The target is the putative septation protein SpoVG from a bacterium of the Terrabacteria group, or possibly one domain of it. The binder is a 74-residue helical miniprotein.

Target sequence: MQITDVRVRKITKEGKMRAIVSITIDEEFVIHDIKVIEGDKGLFIAMPSKKAADGEYRDIAHPINSSTREKIQEIILEKYHNALLEPDEEE

Starting binder sequence: SYPELLATYVSQANYKIRQLRSSRRVIERFRRAGRRITRGAERAIAAGDDRAMDRRLDQFDRLFDRLRRQIRSQ

Folding the sequences together gives this model.
């Protein structure tokens, strides 16, 4: 499994939700609405999640092992930090 | 939005709880704590009470610390 694209959107510098991210897997599959959150101990990501009819929250998509979760997080956070350091190109 | 932020924090709590190798009783204690914070956050959102919402997010951060410590002890 290869992350072939990462798009960081809605970057904000205030509050806990800092960005919304989409990742593309193997140039074939996209996961939207991954969040970058500023927690007390630093940034973390959360997979898209929805409140189900029974009142419980469930991820719509998620990695099934911790090493995959950590790789996805590392890639996303690196892209997020790079986006913060580079000004937007204006034409 | 606060509803999206809440769902995000619940997602993180559930991820950490899935990493526990504790007894079922201990795991259920963490699940109940997470549900309690979640319901309080939902009430804060419905009331438009930003300070109460901020307190609930702080409660999640403390829960994450407790979960992190439990996971490290494994």
């Amino acid at each position: 499994m290869q992350i072939t694209d990462v798009r960081v959107r809605k970057i904000t510098k205030e509050g806990k939700m800092r960005a919304i991210v989409s990742i593309t897997i193997d140039e074939e599959f996209v996961i939207h609405d991954i969040k970058v959150i500023e927690g007390d101990k630093g940034l973390f990501i959360a997979m898209p999640s929805k409140k189900a009819a029974d009142g419980e929250y469930r991820d719509i998509a998620h990695p099934i092992n911790s090493s995959t979760r950590e790789k996805i997080q590392e890639i996303i956070l690196e892209k997020y930090h790079n986006a913060l350091l580079e000004p937007d190109e204006e034409e | 939005s606060y509803p999206e932020l809440l769902a995000t924090y619940v997602s993180q709590a559930n991820y950490k709880i899935r990493q526990l190798r504790s007894s079922r009783r201990v795991i259920e204690r963490f699940r109940r704590a997470g549900r309690r914070i979640t319901r309080g956050a939902e009430r804060a959102i419905a009331a438009g009470d930003d300070r109460a919402m901020d307190r609930r997010l702080d409660q999640f951060d403390r829960l994450f610390d407790r979960l992190r410590r439990q996971i490290r002890s494994q």

The site on the target combines strand residues, including Ile37, Phe44, Lys51, Tyr57 and Asp59, with loops bearing Lys16, Met17, Asp40 and Lys41, and a helix bearing Arg69. The binder lays its first helix across this surface, flanked by the second and third. All structures and outcomes here are computational predictions, not experimental measurements. Each variant is compared with the parent sequence, meaning the best design up to that point.

## Glutamate 4 to phenylalanine

Glu4, in the binder's first helix, only grazes the target's Met17. Mutating it to phenylalanine is disfavored by the calculation. The variant has no reliable placement on the target, and so slight an original contact does little to explain why.

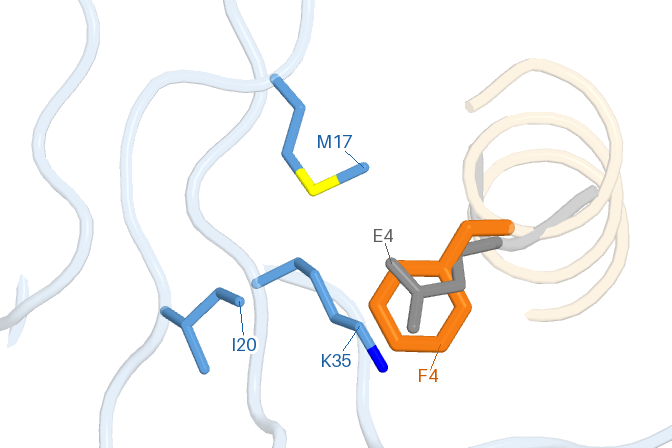
Glutamate 4 to phenylalanine, with the old side chain in gray, the new one in orange, and the target's Met17, Ile20 and Lys35 in blue. These views use one predicted model apiece and draw its polar contacts as dashes; the text follows the consensus of the predictions, so the two can differ.

## Glutamine 19 to glutamate

Further along that helix, Gln19 brushes the target's Ser66. With glutamate here, predicted binding is essentially unchanged, and the parent sequence stays. Glu19 hydrogen bonds to Ser66, and the binder's Glu4 gains a salt bridge to the target's Lys35. Such polar contacts may barely repay the cost of displacing water.

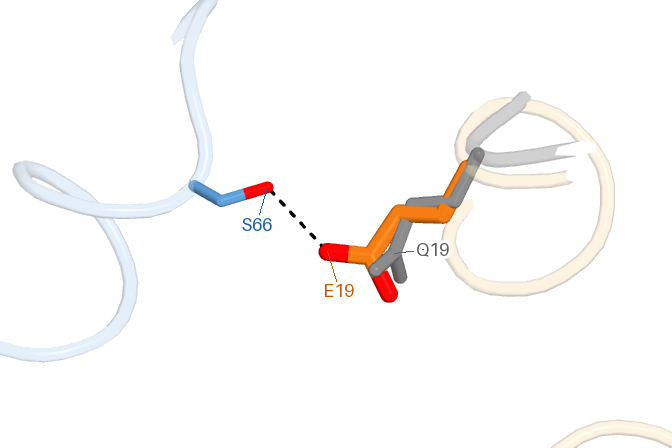
Glutamine 19 to glutamate, beside the target's Ser66.

## Leucine 5 to phenylalanine

The binder's Leu5 rests against the target's Lys16 and Met17. Phenylalanine in its place is predicted to impair binding. No convincing complex emerges, perhaps because a rigid ring cannot fit where the branched leucine does.

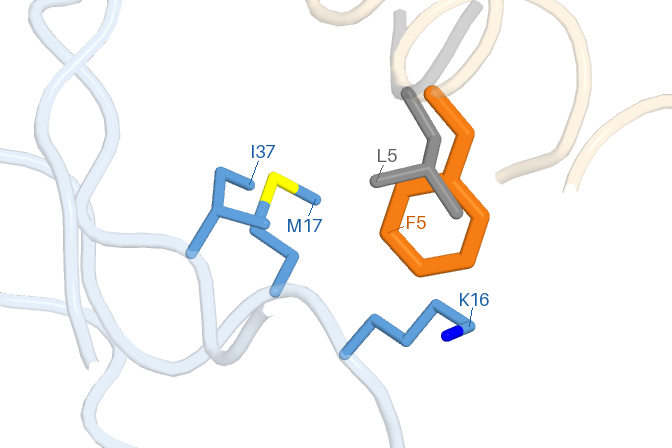
Leucine 5 to phenylalanine, with the target's Lys16, Met17 and Ile37.

## Alanine 7 to leucine

Ala7 of the binder's first helix sits against the target's Ser49 and Tyr57. The calculation disfavors leucine here and leaves the binding mode uncertain. A methyl group already reaches the target, so there is probably little room for three more carbons.

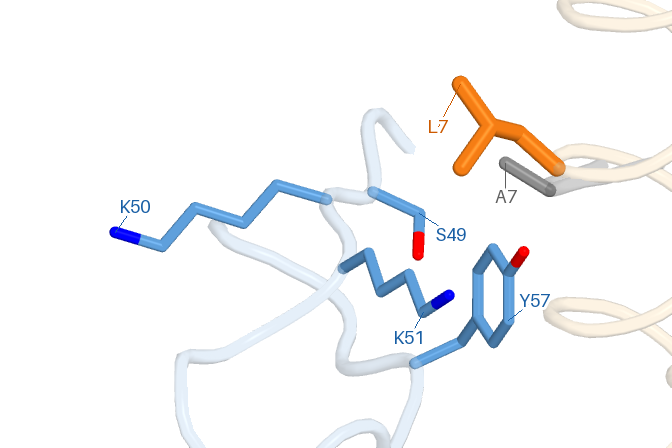
Alanine 7 to leucine, with the target's Ser49, Lys50, Lys51 and Tyr57.

## Glutamate 4 to leucine

This variant replaces the binder's Glu4, with its glancing contact to the target's Met17, by leucine. The calculation is indifferent, so Glu4 remains. Leu4 also just grazes Met17, while the salt bridge from the binder's Asp61 to the target's Lys16 disappears. The charge at position 4 seems dispensable, though neither hydrophobic replacement offers a gain.

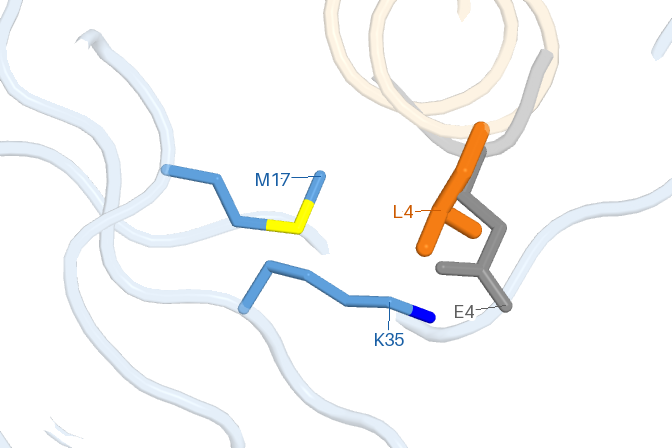
Glutamate 4 to leucine, near the target's Met17 and Lys35.

## Leucine 57 to phenylalanine

In the binder's third helix, Leu57 leans on the target's Lys16. Mutation to phenylalanine leaves predicted binding about where it was and is not kept. The ring meets the same lysine, while the binder's Ala7 and Asp61 lose their contacts with the target's Ser49 and Lys16, respectively. Either side chain can apparently cover the lysine's aliphatic stem.

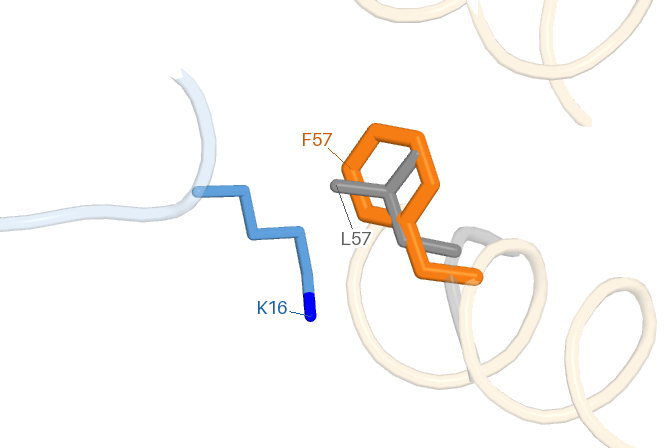
Leucine 57 to phenylalanine, beside the target's Lys16.

## Glutamate 42 to glycine

From the binder's second helix, Glu42 forms a salt bridge with the target's Lys51 and a hydrogen bond with its Tyr57. Glycine is predicted to impair binding, and the model cannot place the variant with confidence. Glycine can make neither side-chain interaction and may also loosen the helix.

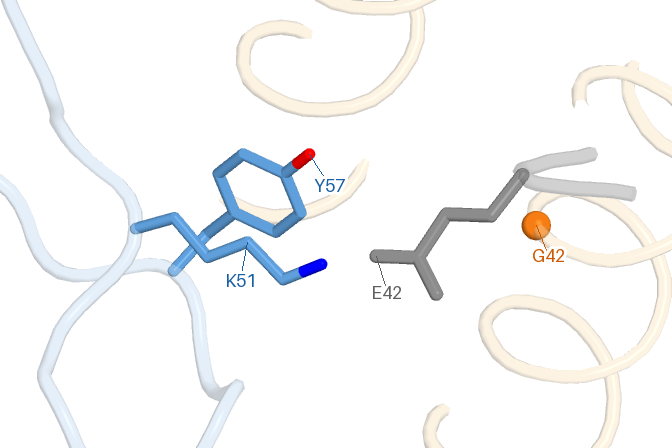
Glutamate 42 to glycine, with the target's Lys51 and Tyr57.

## Glutamate 42 to serine

The same link to the target's Lys51 and Tyr57 is mutated here by putting serine at binder position 42. This too is disfavored, with no dependable docking. A hydroxyl can hydrogen bond, but it is uncharged and probably falls short of both partners.

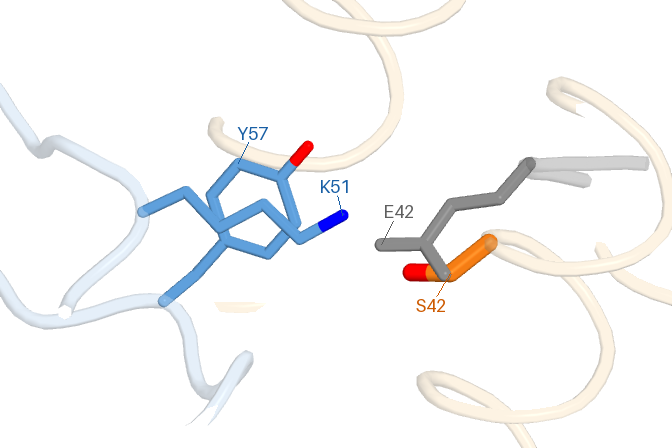
Glutamate 42 to serine, with the target's Lys51 and Tyr57.

## Glutamate 42 to glutamine

Glutamine swaps the carboxylate that contacts the target's Lys51 and Tyr57 for an amide of similar reach. The calculation disfavors it, again without settling on a complex, so the binder keeps Glu42. Since length and hydrogen-bonding capacity do not suffice, the negative charge is the likeliest thing all three replacements are missing.

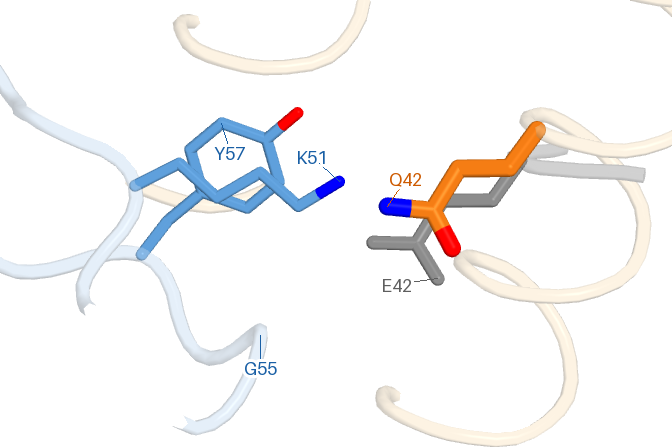
Glutamate 42 to glutamine, with the target's Lys51, Gly55 and Tyr57.

## Tyrosine 15 to aspartate

Tyr15, in the binder's first helix, lies against the target's Arg69. Mutating it to aspartate is predicted to improve binding, and this variant becomes the parent sequence. Asp15 keeps the contact and adds a salt bridge, plausibly also easing repulsion between Arg69 and the binder's Arg18.

The surroundings adjust too. The binder's Ser11 hydrogen bonds to the backbone of the target's Met47, and its Arg18 and Gln19 settle against the target's His62 and Arg69, respectively. Meanwhile, binder residues Ala7, Gln12 and Asp61 lose their respective links to the target's Ser49, Arg69 and Lys16.

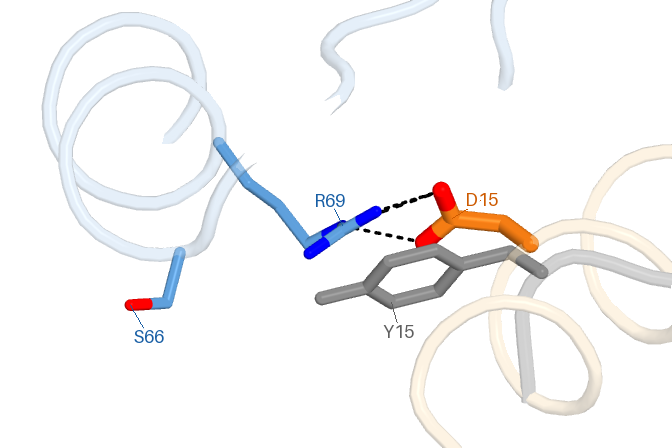
Tyrosine 15 to aspartate, with the target's Ser66 and Arg69.

## Arginine 18 to glutamine

The binder's Arg18 now forms a salt bridge with the target's Asp59 and packs against His62, though it lies near the like-charged Arg69. Glutamine is disfavored by the calculation. It loses the salt bridge and hardly reaches His62, which suggests that those interactions outweigh the repulsion.

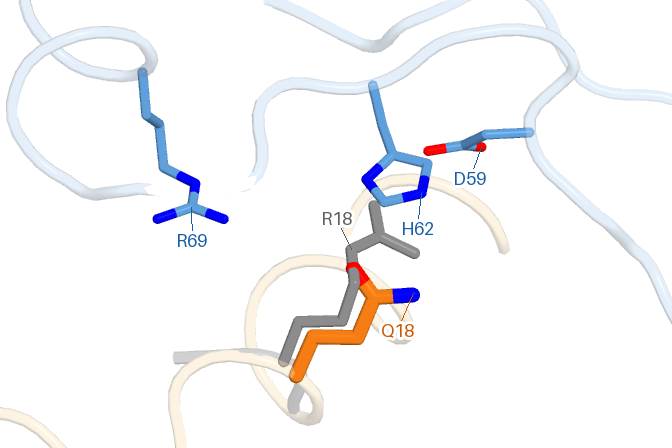
Arginine 18 to glutamine, with the target's Asp59, His62 and Arg69.

## Leucine 5 to arginine

Here arginine replaces the binder's Leu5, which contacts the target's Lys16 and Met17. The mutation is predicted to impair binding severely, and no trustworthy complex results. As with phenylalanine, the leucine's fit is probably lost, and arginine also brings a positive charge toward Lys16.

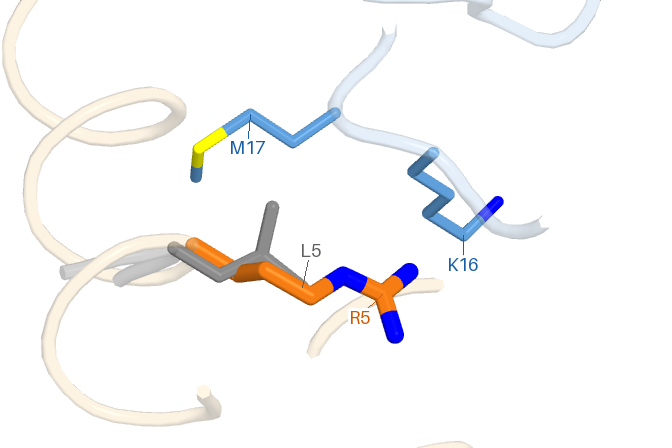
Leucine 5 to arginine, with the variant overlaid on the earlier design's pose beside the target's Lys16 and Met17.

## Tyrosine 9 to arginine

One helical turn along, the binder's Tyr9 packs against the target's Lys16 and Ile37. The calculation strongly disfavors arginine and gives no secure position for the binder. The likely cost is twofold: a broad ring no longer covers the isoleucine, and a cation approaches the lysine.

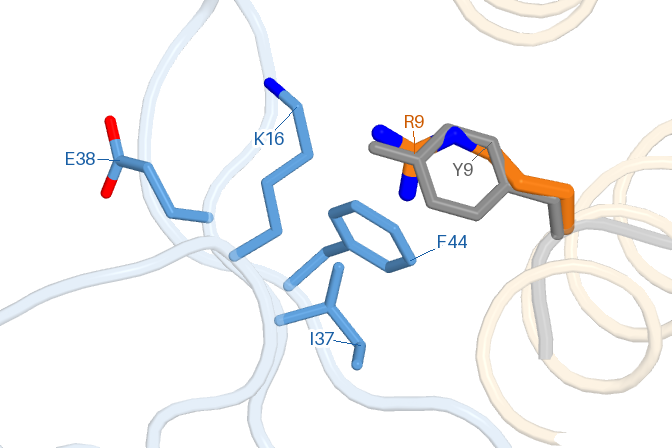
Tyrosine 9 to arginine, with the target's Lys16, Ile37, Glu38 and Phe44.

## Aspartate 61 to glutamate

Asp61, in the binder's third helix, touches the target's Asp40 despite their shared charge. Lengthening it to glutamate is predicted to improve binding greatly, and the mutation joins Asp15 in the parent sequence. Glu61 packs against the target's Gly39 and Asp40 and hydrogen bonds to the Asp40 backbone. The like charges remain close, so the gain probably comes from the extra methylene letting the carboxylate reach the loop's main chain.

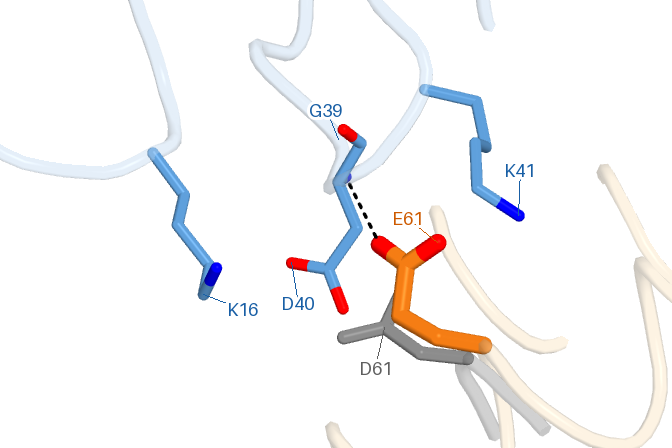
Aspartate 61 to glutamate, with the target's Lys16, Gly39, Asp40 and Lys41.

## Leucine 6 to alanine

In the current parent sequence, Leu6 makes only marginal contact with the target's Tyr57. Alanine is disfavored, and it has no persistent contact with the target. That small loss hardly explains the result, although leucine might also support the binder's own fold.

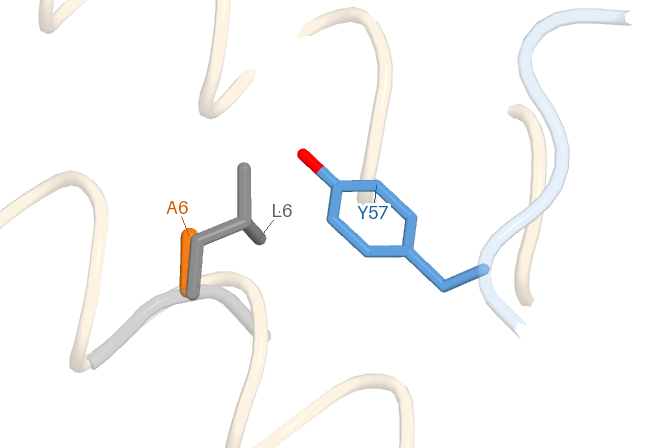
Leucine 6 to alanine, near the target's Tyr57.

## Serine 11 to leucine

Ser11, in the binder's first helix, hydrogen bonds to the target's Asp59. A large impairment of binding is predicted for leucine, with no well-defined complex. Leucine cannot make that bond, and it probably crowds nonpolar bulk against the carboxylate.

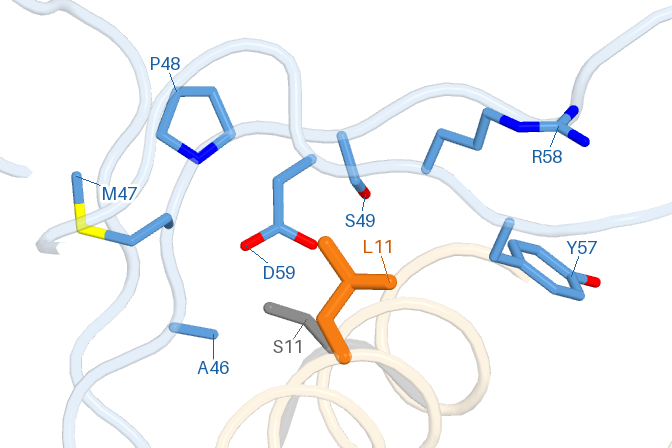
Serine 11 to leucine, with the target's Ala46, Met47, Pro48, Ser49, Tyr57, Arg58 and Asp59.

## Threonine 8 to alanine

The binder's Thr8 packs against the target's Lys35, Ile37 and Ala46. Alanine is favored by the calculation and is carried forward. Of those contacts, Ala8 retains only Ile37, so added packing at this position is not the explanation. Alanine suits a helix better than β-branched threonine does, and it may also avoid burying a hydroxyl.

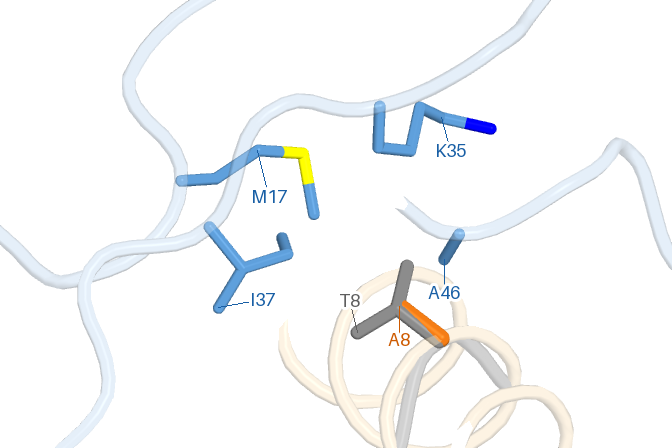
Threonine 8 to alanine, with the target's Met17, Lys35, Ile37 and Ala46.

## What the predictions favor

The best design combines threonine 8 to alanine, tyrosine 15 to aspartate and aspartate 61 to glutamate. Its interface is modelled with confidence, and it is predicted to bind far better than the starting design.

Final binder sequence: SYPELLAAYVSQANDKIRQLRSSRRVIERFRRAGRRITRGAERAIAAGDDRAMDRRLDQFERLFDRLRRQIRSQ

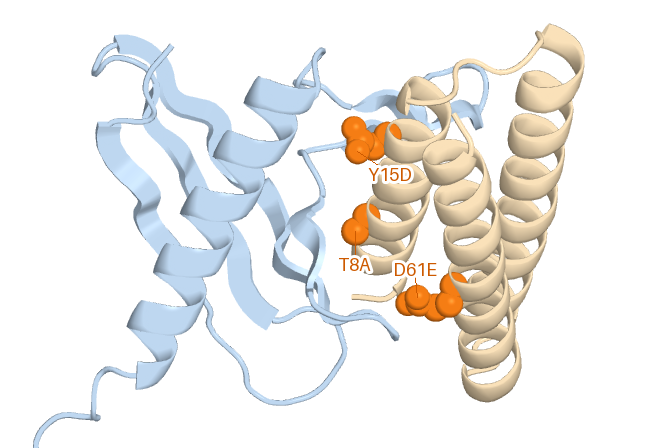
The whole final complex, with the target in pale blue, the binder in pale orange, and side chains that differ from the start as orange spheres.

The predictions favor a first helix that fits the target closely. The binder's Leu5 and Tyr9 cover the largely nonpolar surface offered by the target's Met17, Ile37, Phe44 and the stem of Lys16. Between them, small residues suit binder positions 7 and 8, facing the target's Tyr57 and Ile37, and serine at 11 supplies a hydrogen bond to its Asp59. Leu6 is also worth keeping.

Around this core, the calculation prefers matched charges: binder Asp15 for target Arg69, binder Arg18 for target Asp59, and binder Glu42 for target Lys51 and the Tyr57 hydroxyl. Binder position 61 does best with glutamate, long enough to reach the backbone of the target's Asp40 loop. Positions 19 and 57 tolerate the conservative mutations tried, without benefit.

The changes to avoid, on these predictions, are arginine at binder positions 5 and 9, phenylalanine at 4 and 5, leucine at 7 and 11, and loss of the charge at 18 or 42.